Interviewer: How does an antibody grip a largely helical surface where leucines and a proline lie among glutamates and lysines? That is the problem posed by this DUF2018 domain-containing protein from Helicobacter.

The target sequence is: MWENKEDELDMFYGSPTDKWKDVIFNASRTLASKELDRLLEELALYELLFEEIECNVDLREFYYKVKNESSELKKRLEENKQSIALESTSKILSENE

The starting antibody Fv, numbered sequentially along each chain, is: VH: EVQLVQSGAEVKKPGESLKISCKGSGYRFEVHLIGWVRQMPGKGLEWMGIIFPVLDYIRYSPSFQGQVTISADKSITTAYLQWSSLKASDTAMYYCARGRYFGSVLTMDLWGQGTLVTVSS VL: DIVMTQTPLSSPVTLGQPASISCRSSQSVLNIRGDNYLSWLQQRPGQPPRLLIYEASNRFSGVPDRFSGSGAGTDFTLKISRVEAEDVGVYYCMQTLQYPFTFGGGTKVEIK

Designer: It has to cover the nonpolar patches while giving the charges partners. At the start, the heavy-chain loops lie along target Q82 to E97 and reach P16 and K19, while the light-chain CDR1 meets target E42 and Y46. All structures and binding effects here are model predictions, untested by any assay.

Interviewer: What does heavy-chain R28->Y + F52->I + V54->Q do?

Designer: It is predicted to be harmful. The original side chains touch target L86, T89, S90, L93 and E97, with arginine hydrogen-bonding to the L93 backbone. The variant cannot be placed reliably, so no single mutation takes the blame.

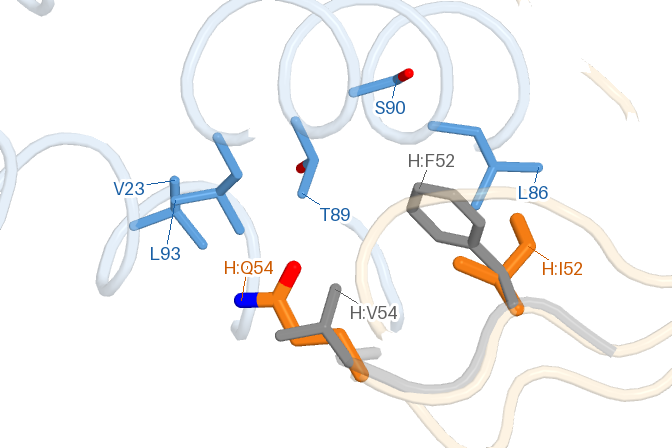
Heavy-chain V54->Q + F52->I overlaid on the earlier pose, with old side chains gray, new ones orange, and target V23, L86, T89, S90 and L93 blue. Only one of the repeated predictions is pictured each time, with dashes for its possible hydrogen bonds; the description keeps to bonds found in a majority of the models.

Interviewer: And heavy-chain Y57->F + G103->Y with light-chain R33->M?

Designer: Computed binding goes down. Methionine cannot keep the salt bridge to target E42, and tyrosine may crowd the spot where the glycine backbone bonds to target K91. The new geometry is uncertain.

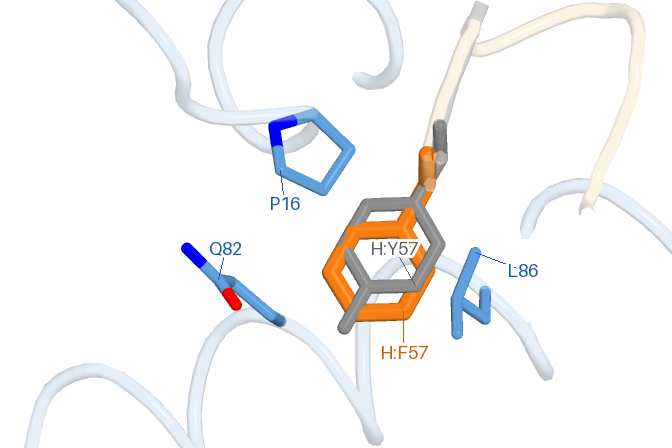
Heavy-chain Y57->F beside target P16, Q82 and L86.

Interviewer: What about heavy-chain V31->M + S104->K with light-chain R33->K?

Designer: The prediction is harmful, with no dependable pose. Valine fits against target L93 and S94, where methionine may be too long. The serine only grazes target E87, and offering that glutamate a lysine does not rescue the combination.

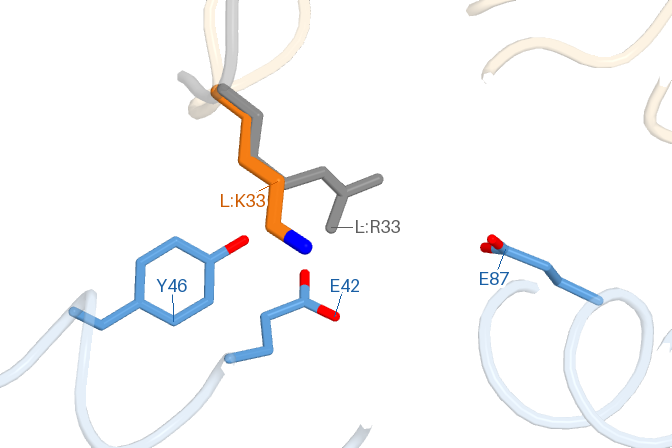
Light-chain R33->K overlaid on the earlier pose near target E42, Y46 and E87.

Interviewer: How does heavy-chain H32->R + F52->L fare?

Designer: Computed binding falls. Histidine hydrogen-bonds to target E97, and phenylalanine covers target L86, T89 and S90. The replacements' contacts are unresolved, but the rings may supply shapes that these side chains cannot.

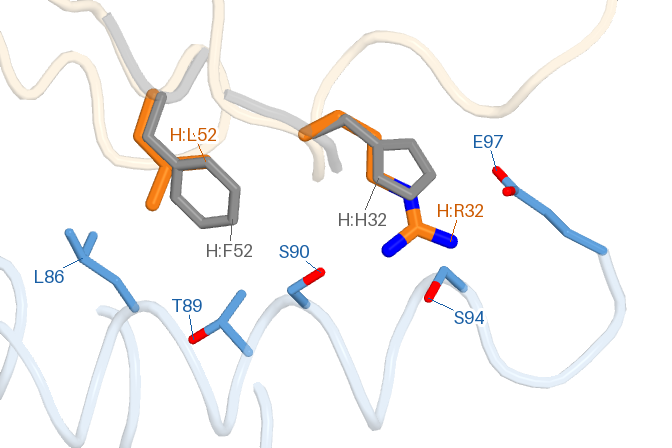
Heavy-chain F52->L + H32->R overlaid on the earlier pose near target L86, T89, S90 and E97.

Interviewer: And heavy-chain R28->G + V54->A + S104->N?

Designer: That is predicted to be harmful. Glycine removes the side chain that bonds to the target L93 backbone and may loosen the loop. Without a trustworthy structure, that remains an inference.

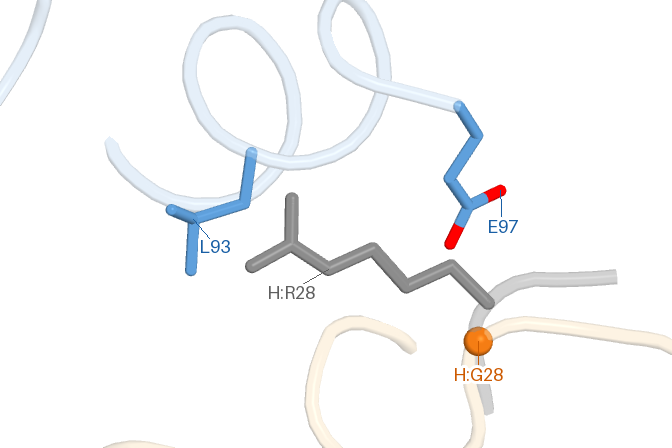
Heavy-chain R28->G beside target L93 and E97.

Interviewer: What happens with heavy-chain V31->L + S104->K?

Designer: Computed binding drops, and the placement is unclear. A larger residue again faces target L93 and S94, but both trials enlarging this valine also carry the lysine, so the causes cannot be separated.

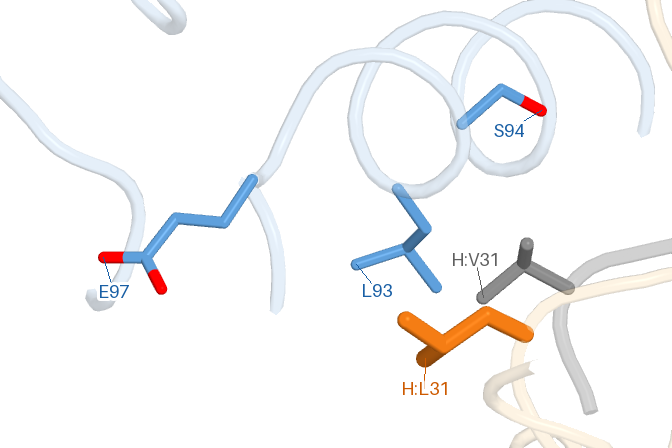
Heavy-chain V31->L beside target L93, S94 and E97.

Interviewer: What about heavy-chain V54->A with light-chain R33->K?

Designer: Computed binding goes up, and this replaces the start as the incumbent, the design that later mutations build on. Alanine gives up packing against target L93 and just brushes T89. Lysine keeps the salt bridge to target E42, and heavy-chain D56 gains packing against target K19. These contacts do not clearly explain the gain. Both mutations also appear in losing combinations, so a group's result need not apply to each member.

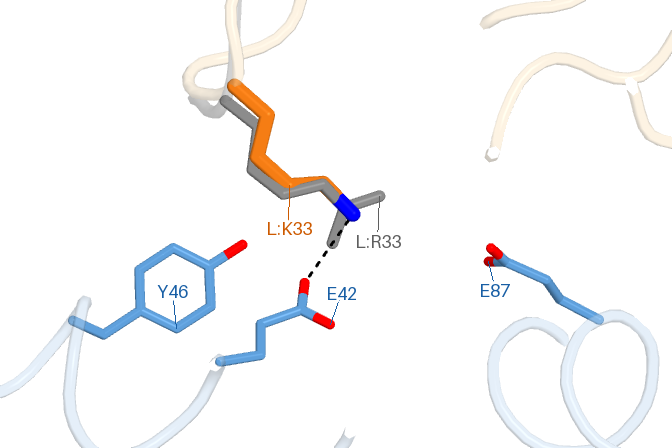
Light-chain R33->K beside target E42, Y46 and E87.

Interviewer: And heavy-chain Y57->I + Y101->H?

Designer: The pair is predicted to be harmful. Isoleucine still touches target P16, Q82 and L86, but histidine keeps only E87, losing S90. Heavy-chain F52 and L55 also lose contact with target S90 and L86 respectively, suggesting looser coverage of the helix.

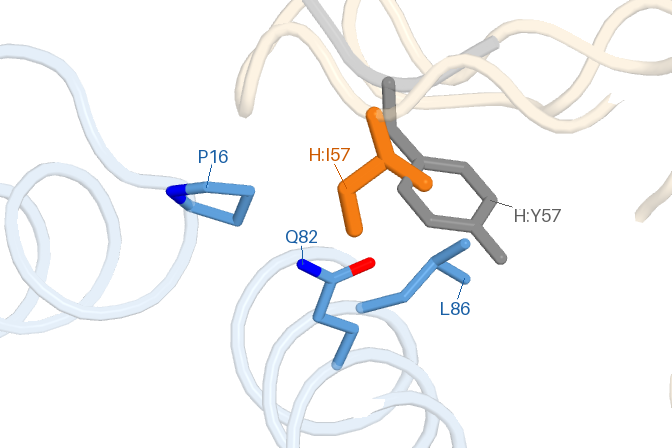
Heavy-chain Y57->I beside target P16, Q82 and L86.

Interviewer: How does heavy-chain V31->A + H32->Y + Y57->F fare?

Designer: It is predicted to be helpful and becomes the incumbent. Alanine preserves the backbone hydrogen bond to target S90 and the packing against L93 and S94. The new tyrosine still bonds to target E97 while adding packing against S94 and E97, perhaps aided by its smaller neighbor. Phenylalanine retains target P16, Q82 and L86, so those contacts need no hydroxyl.

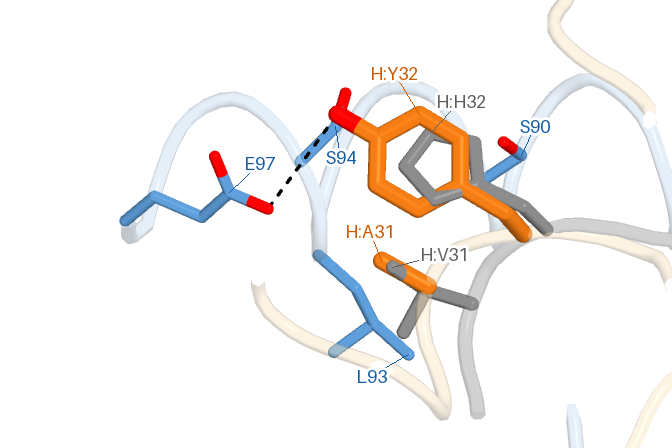
Heavy-chain V31->A + H32->Y beside target S90, L93, S94 and E97.

Interviewer: What does heavy-chain R28->K + E30->D + A31->V do?

Designer: Computed binding goes down sharply. Lysine keeps arginine's charge but loses the hydrogen bonds to target L93 and E97. Valine loses the backbone bond to target S90, and heavy-chain Y32 loses its bond to E97. Either acidic residue merely skims target L93, so the damage plausibly lies in the disrupted hydrogen-bond network.

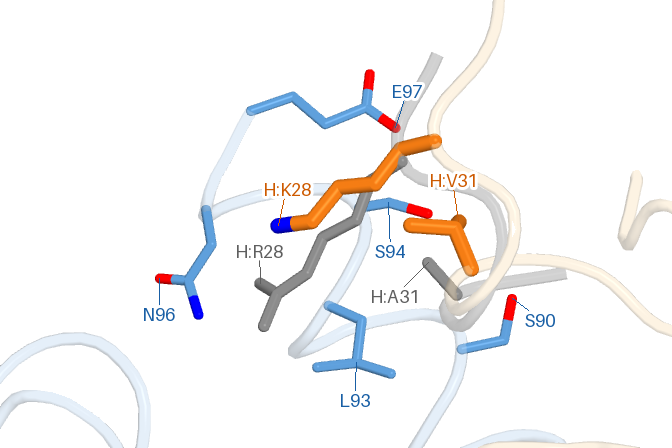
Heavy-chain A31->V + R28->K beside target S90, L93, S94, N96 and E97.

Interviewer: And heavy-chain Y32->F + F57->L?

Designer: The prediction is harmful. Removing the hydroxyl removes the hydrogen bond to target E97, leaving only packing against S94. The antibody also shifts: leucine trades target Q82 and L86 for W2 and N4, and heavy-chain D56 loses its salt bridge to target K19. The new contacts apparently do not compensate.

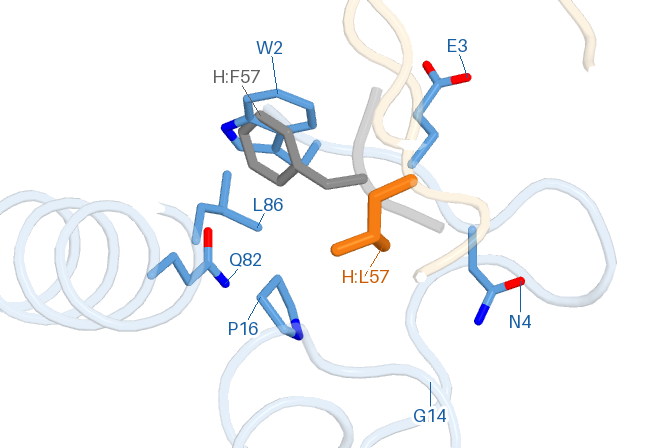
Heavy-chain F57->L with target W2, N4, P16, Q82 and L86.

Interviewer: What about heavy-chain L55->I with light-chain K33->Y + Y99->R?

Designer: Computed binding declines. Isoleucine, branching nearer the backbone, loses target T89. Tyrosine rests against target E42 and L45 but cannot replace lysine's salt bridge, while arginine stays peripheral, near target S83 and L86. Either lost interaction could matter.

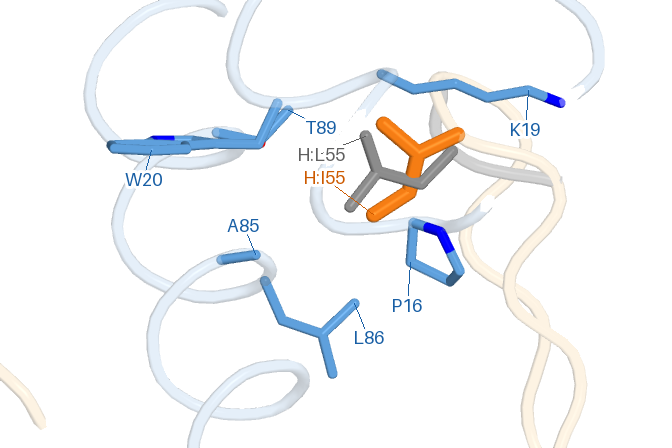
Heavy-chain L55->I beside target P16, K19, L86 and T89.

Interviewer: And heavy-chain Y101->S with light-chain K33->R?

Designer: This is predicted to be very harmful, leaving no reliable pose. Serine is too small to reproduce tyrosine's coverage of target L86, E87 and S90. Since arginine pairs with target E42 in the starting design, the missing ring is the likelier cause.

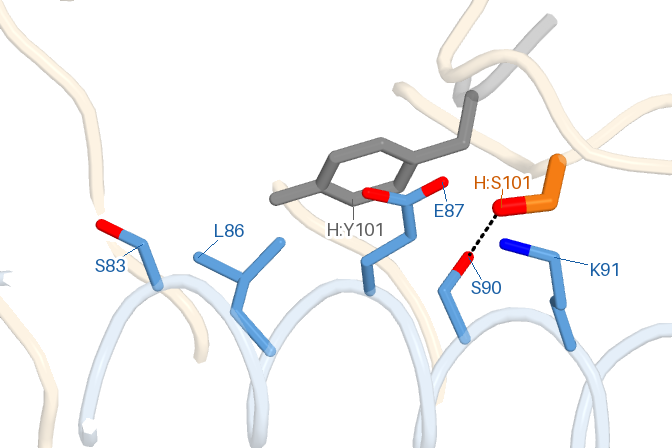
Heavy-chain Y101->S beside target L86, E87, S90 and K91.

Interviewer: What happens with heavy-chain Y32->H + L33->F + L55->F?

Designer: Computed binding rises, and all three enter the incumbent. Heavy-chain F55 keeps leucine's contacts with target P16, K19, L86 and T89, adds W20 and V23, and makes a backbone hydrogen bond to K19. Heavy-chain F33 settles against target L86, which leucine hardly reaches, and histidine maintains the bond to E97. Broader nonpolar packing plausibly outweighs the salt bridges lost to target K19 and E79, though no mutation is tested alone.

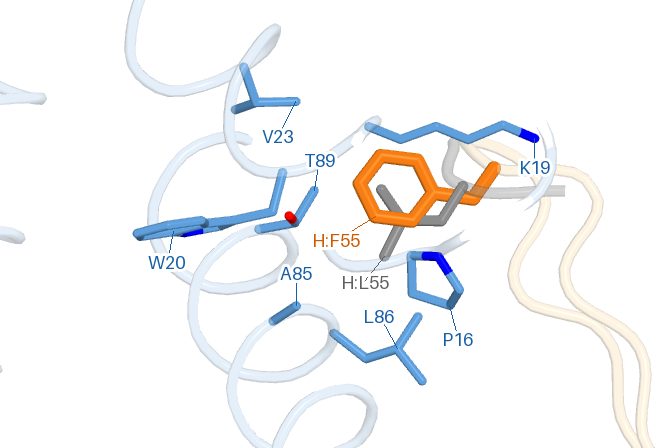
Heavy-chain L55->F beside target P16, K19, W20, V23, L86 and T89.

Interviewer: How does heavy-chain H32->N + F52->H + G103->W fare?

Designer: Computed binding falls steeply, and the new contacts cannot be assigned. Asparagine may fall short of target E97, histidine brings polarity to the patch around target L86, and tryptophan may distort the backbone that bonds to target K91.

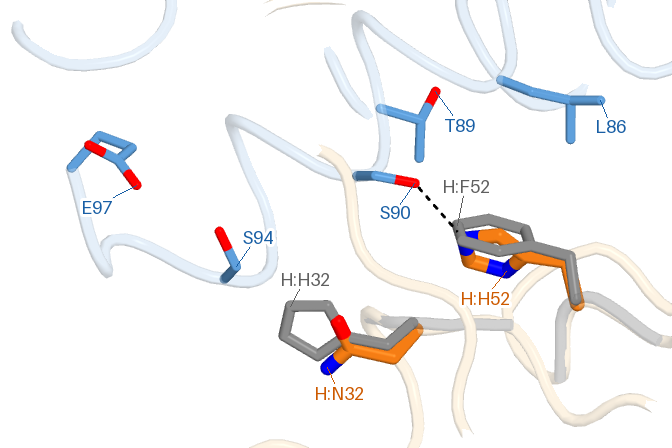
Heavy-chain F52->H + H32->N beside target L86, T89, S90 and E97.

Interviewer: And heavy-chain Y27->K + R59->L?

Designer: Together they are predicted to be harmful. Leucine cannot make arginine's hydrogen bond to target Q82. Lysine, like tyrosine, scarcely reaches target E97 despite its complementary charge, and nearby heavy-chain H32 loses its hold on that glutamate. A peripheral mutation may thus disturb its neighbors.

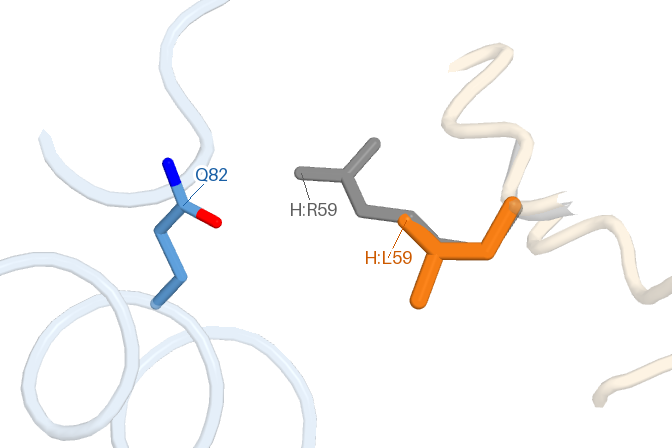
Heavy-chain R59->L beside target Q82.

Interviewer: What does heavy-chain F55->M + Y101->P + G103->T do?

Designer: It is predicted to be strongly harmful. One lost ring covers the patch around target W20 and V23, the other target E87 and S90. Proline and threonine may also reshape the loop facing target K91, but there is no credible pose to check.

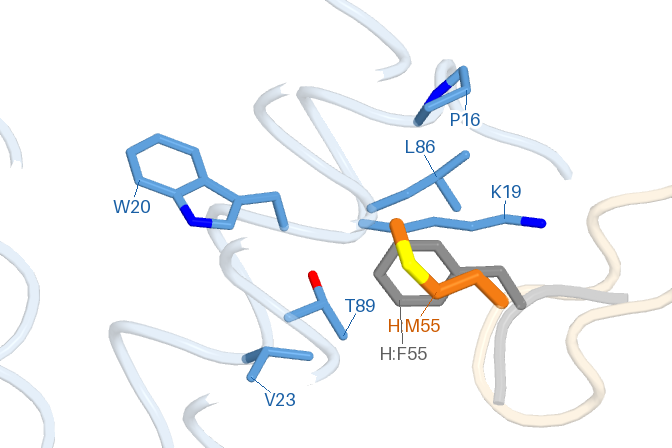
Heavy-chain F55->M beside target P16, K19, W20, V23, L86 and T89.

Interviewer: What about heavy-chain A31->Y + F57->W?

Designer: Computed binding goes down a long way. Tyrosine keeps target L93 but loses S94 and the backbone bond to S90. Tryptophan adds target K19 and T89, yet the antibody moves and heavy-chain R28 loses its bonds to L93 and E97. The extra bulk seems to push it out of register.

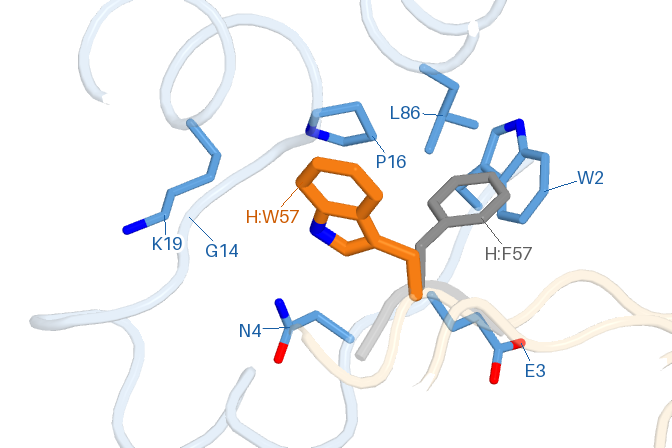
Heavy-chain F57->W with target W2, P16, K19 and L86.

Interviewer: Which design comes out best overall?

Designer: The one carrying heavy-chain V31->A + L33->F + V54->A + L55->F + Y57->F and light-chain R33->K. Its predicted binding is far better than the start's, with moderate confidence in the interface.

Its sequence is: VH: EVQLVQSGAEVKKPGESLKISCKGSGYRFEAHFIGWVRQMPGKGLEWMGIIFPAFDFIRYSPSFQGQVTISADKSITTAYLQWSSLKASDTAMYYCARGRYFGSVLTMDLWGQGTLVTVSS VL: DIVMTQTPLSSPVTLGQPASISCRSSQSVLNIKGDNYLSWLQQRPGQPPRLLIYEASNRFSGVPDRFSGSGAGTDFTLKISRVEAEDVGVYYCMQTLQYPFTFGGGTKVEIK

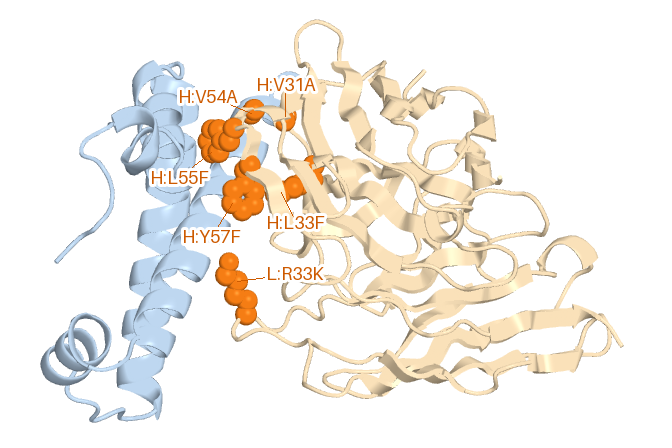
The whole final complex, with the target pale blue, the binder pale orange, and side chains that differ from the start as orange spheres.

Interviewer: So what does this target want from a binder?

Designer: The predictions favor aromatic coverage of its helices: phenylalanines at heavy-chain 33, 52, 55 and 57 around target L86, with heavy-chain F55 reaching target W20 and V23, and heavy-chain Y101 over target E87 and S90. Small residues fit alongside them, with alanine at heavy-chain 31 and 54 and glycine at 103.

At the edges, they favor polar partners: heavy-chain R28 for the target L93 backbone, histidine or tyrosine at heavy-chain 32 for target E97, heavy-chain R59 for target Q82, and a positive charge at light-chain 33 for target E42. They disfavor bulk at heavy-chain 31 or 103, shrinking the central rings, and removing those polar partners. Because every trial combines mutations, each preference is an inference.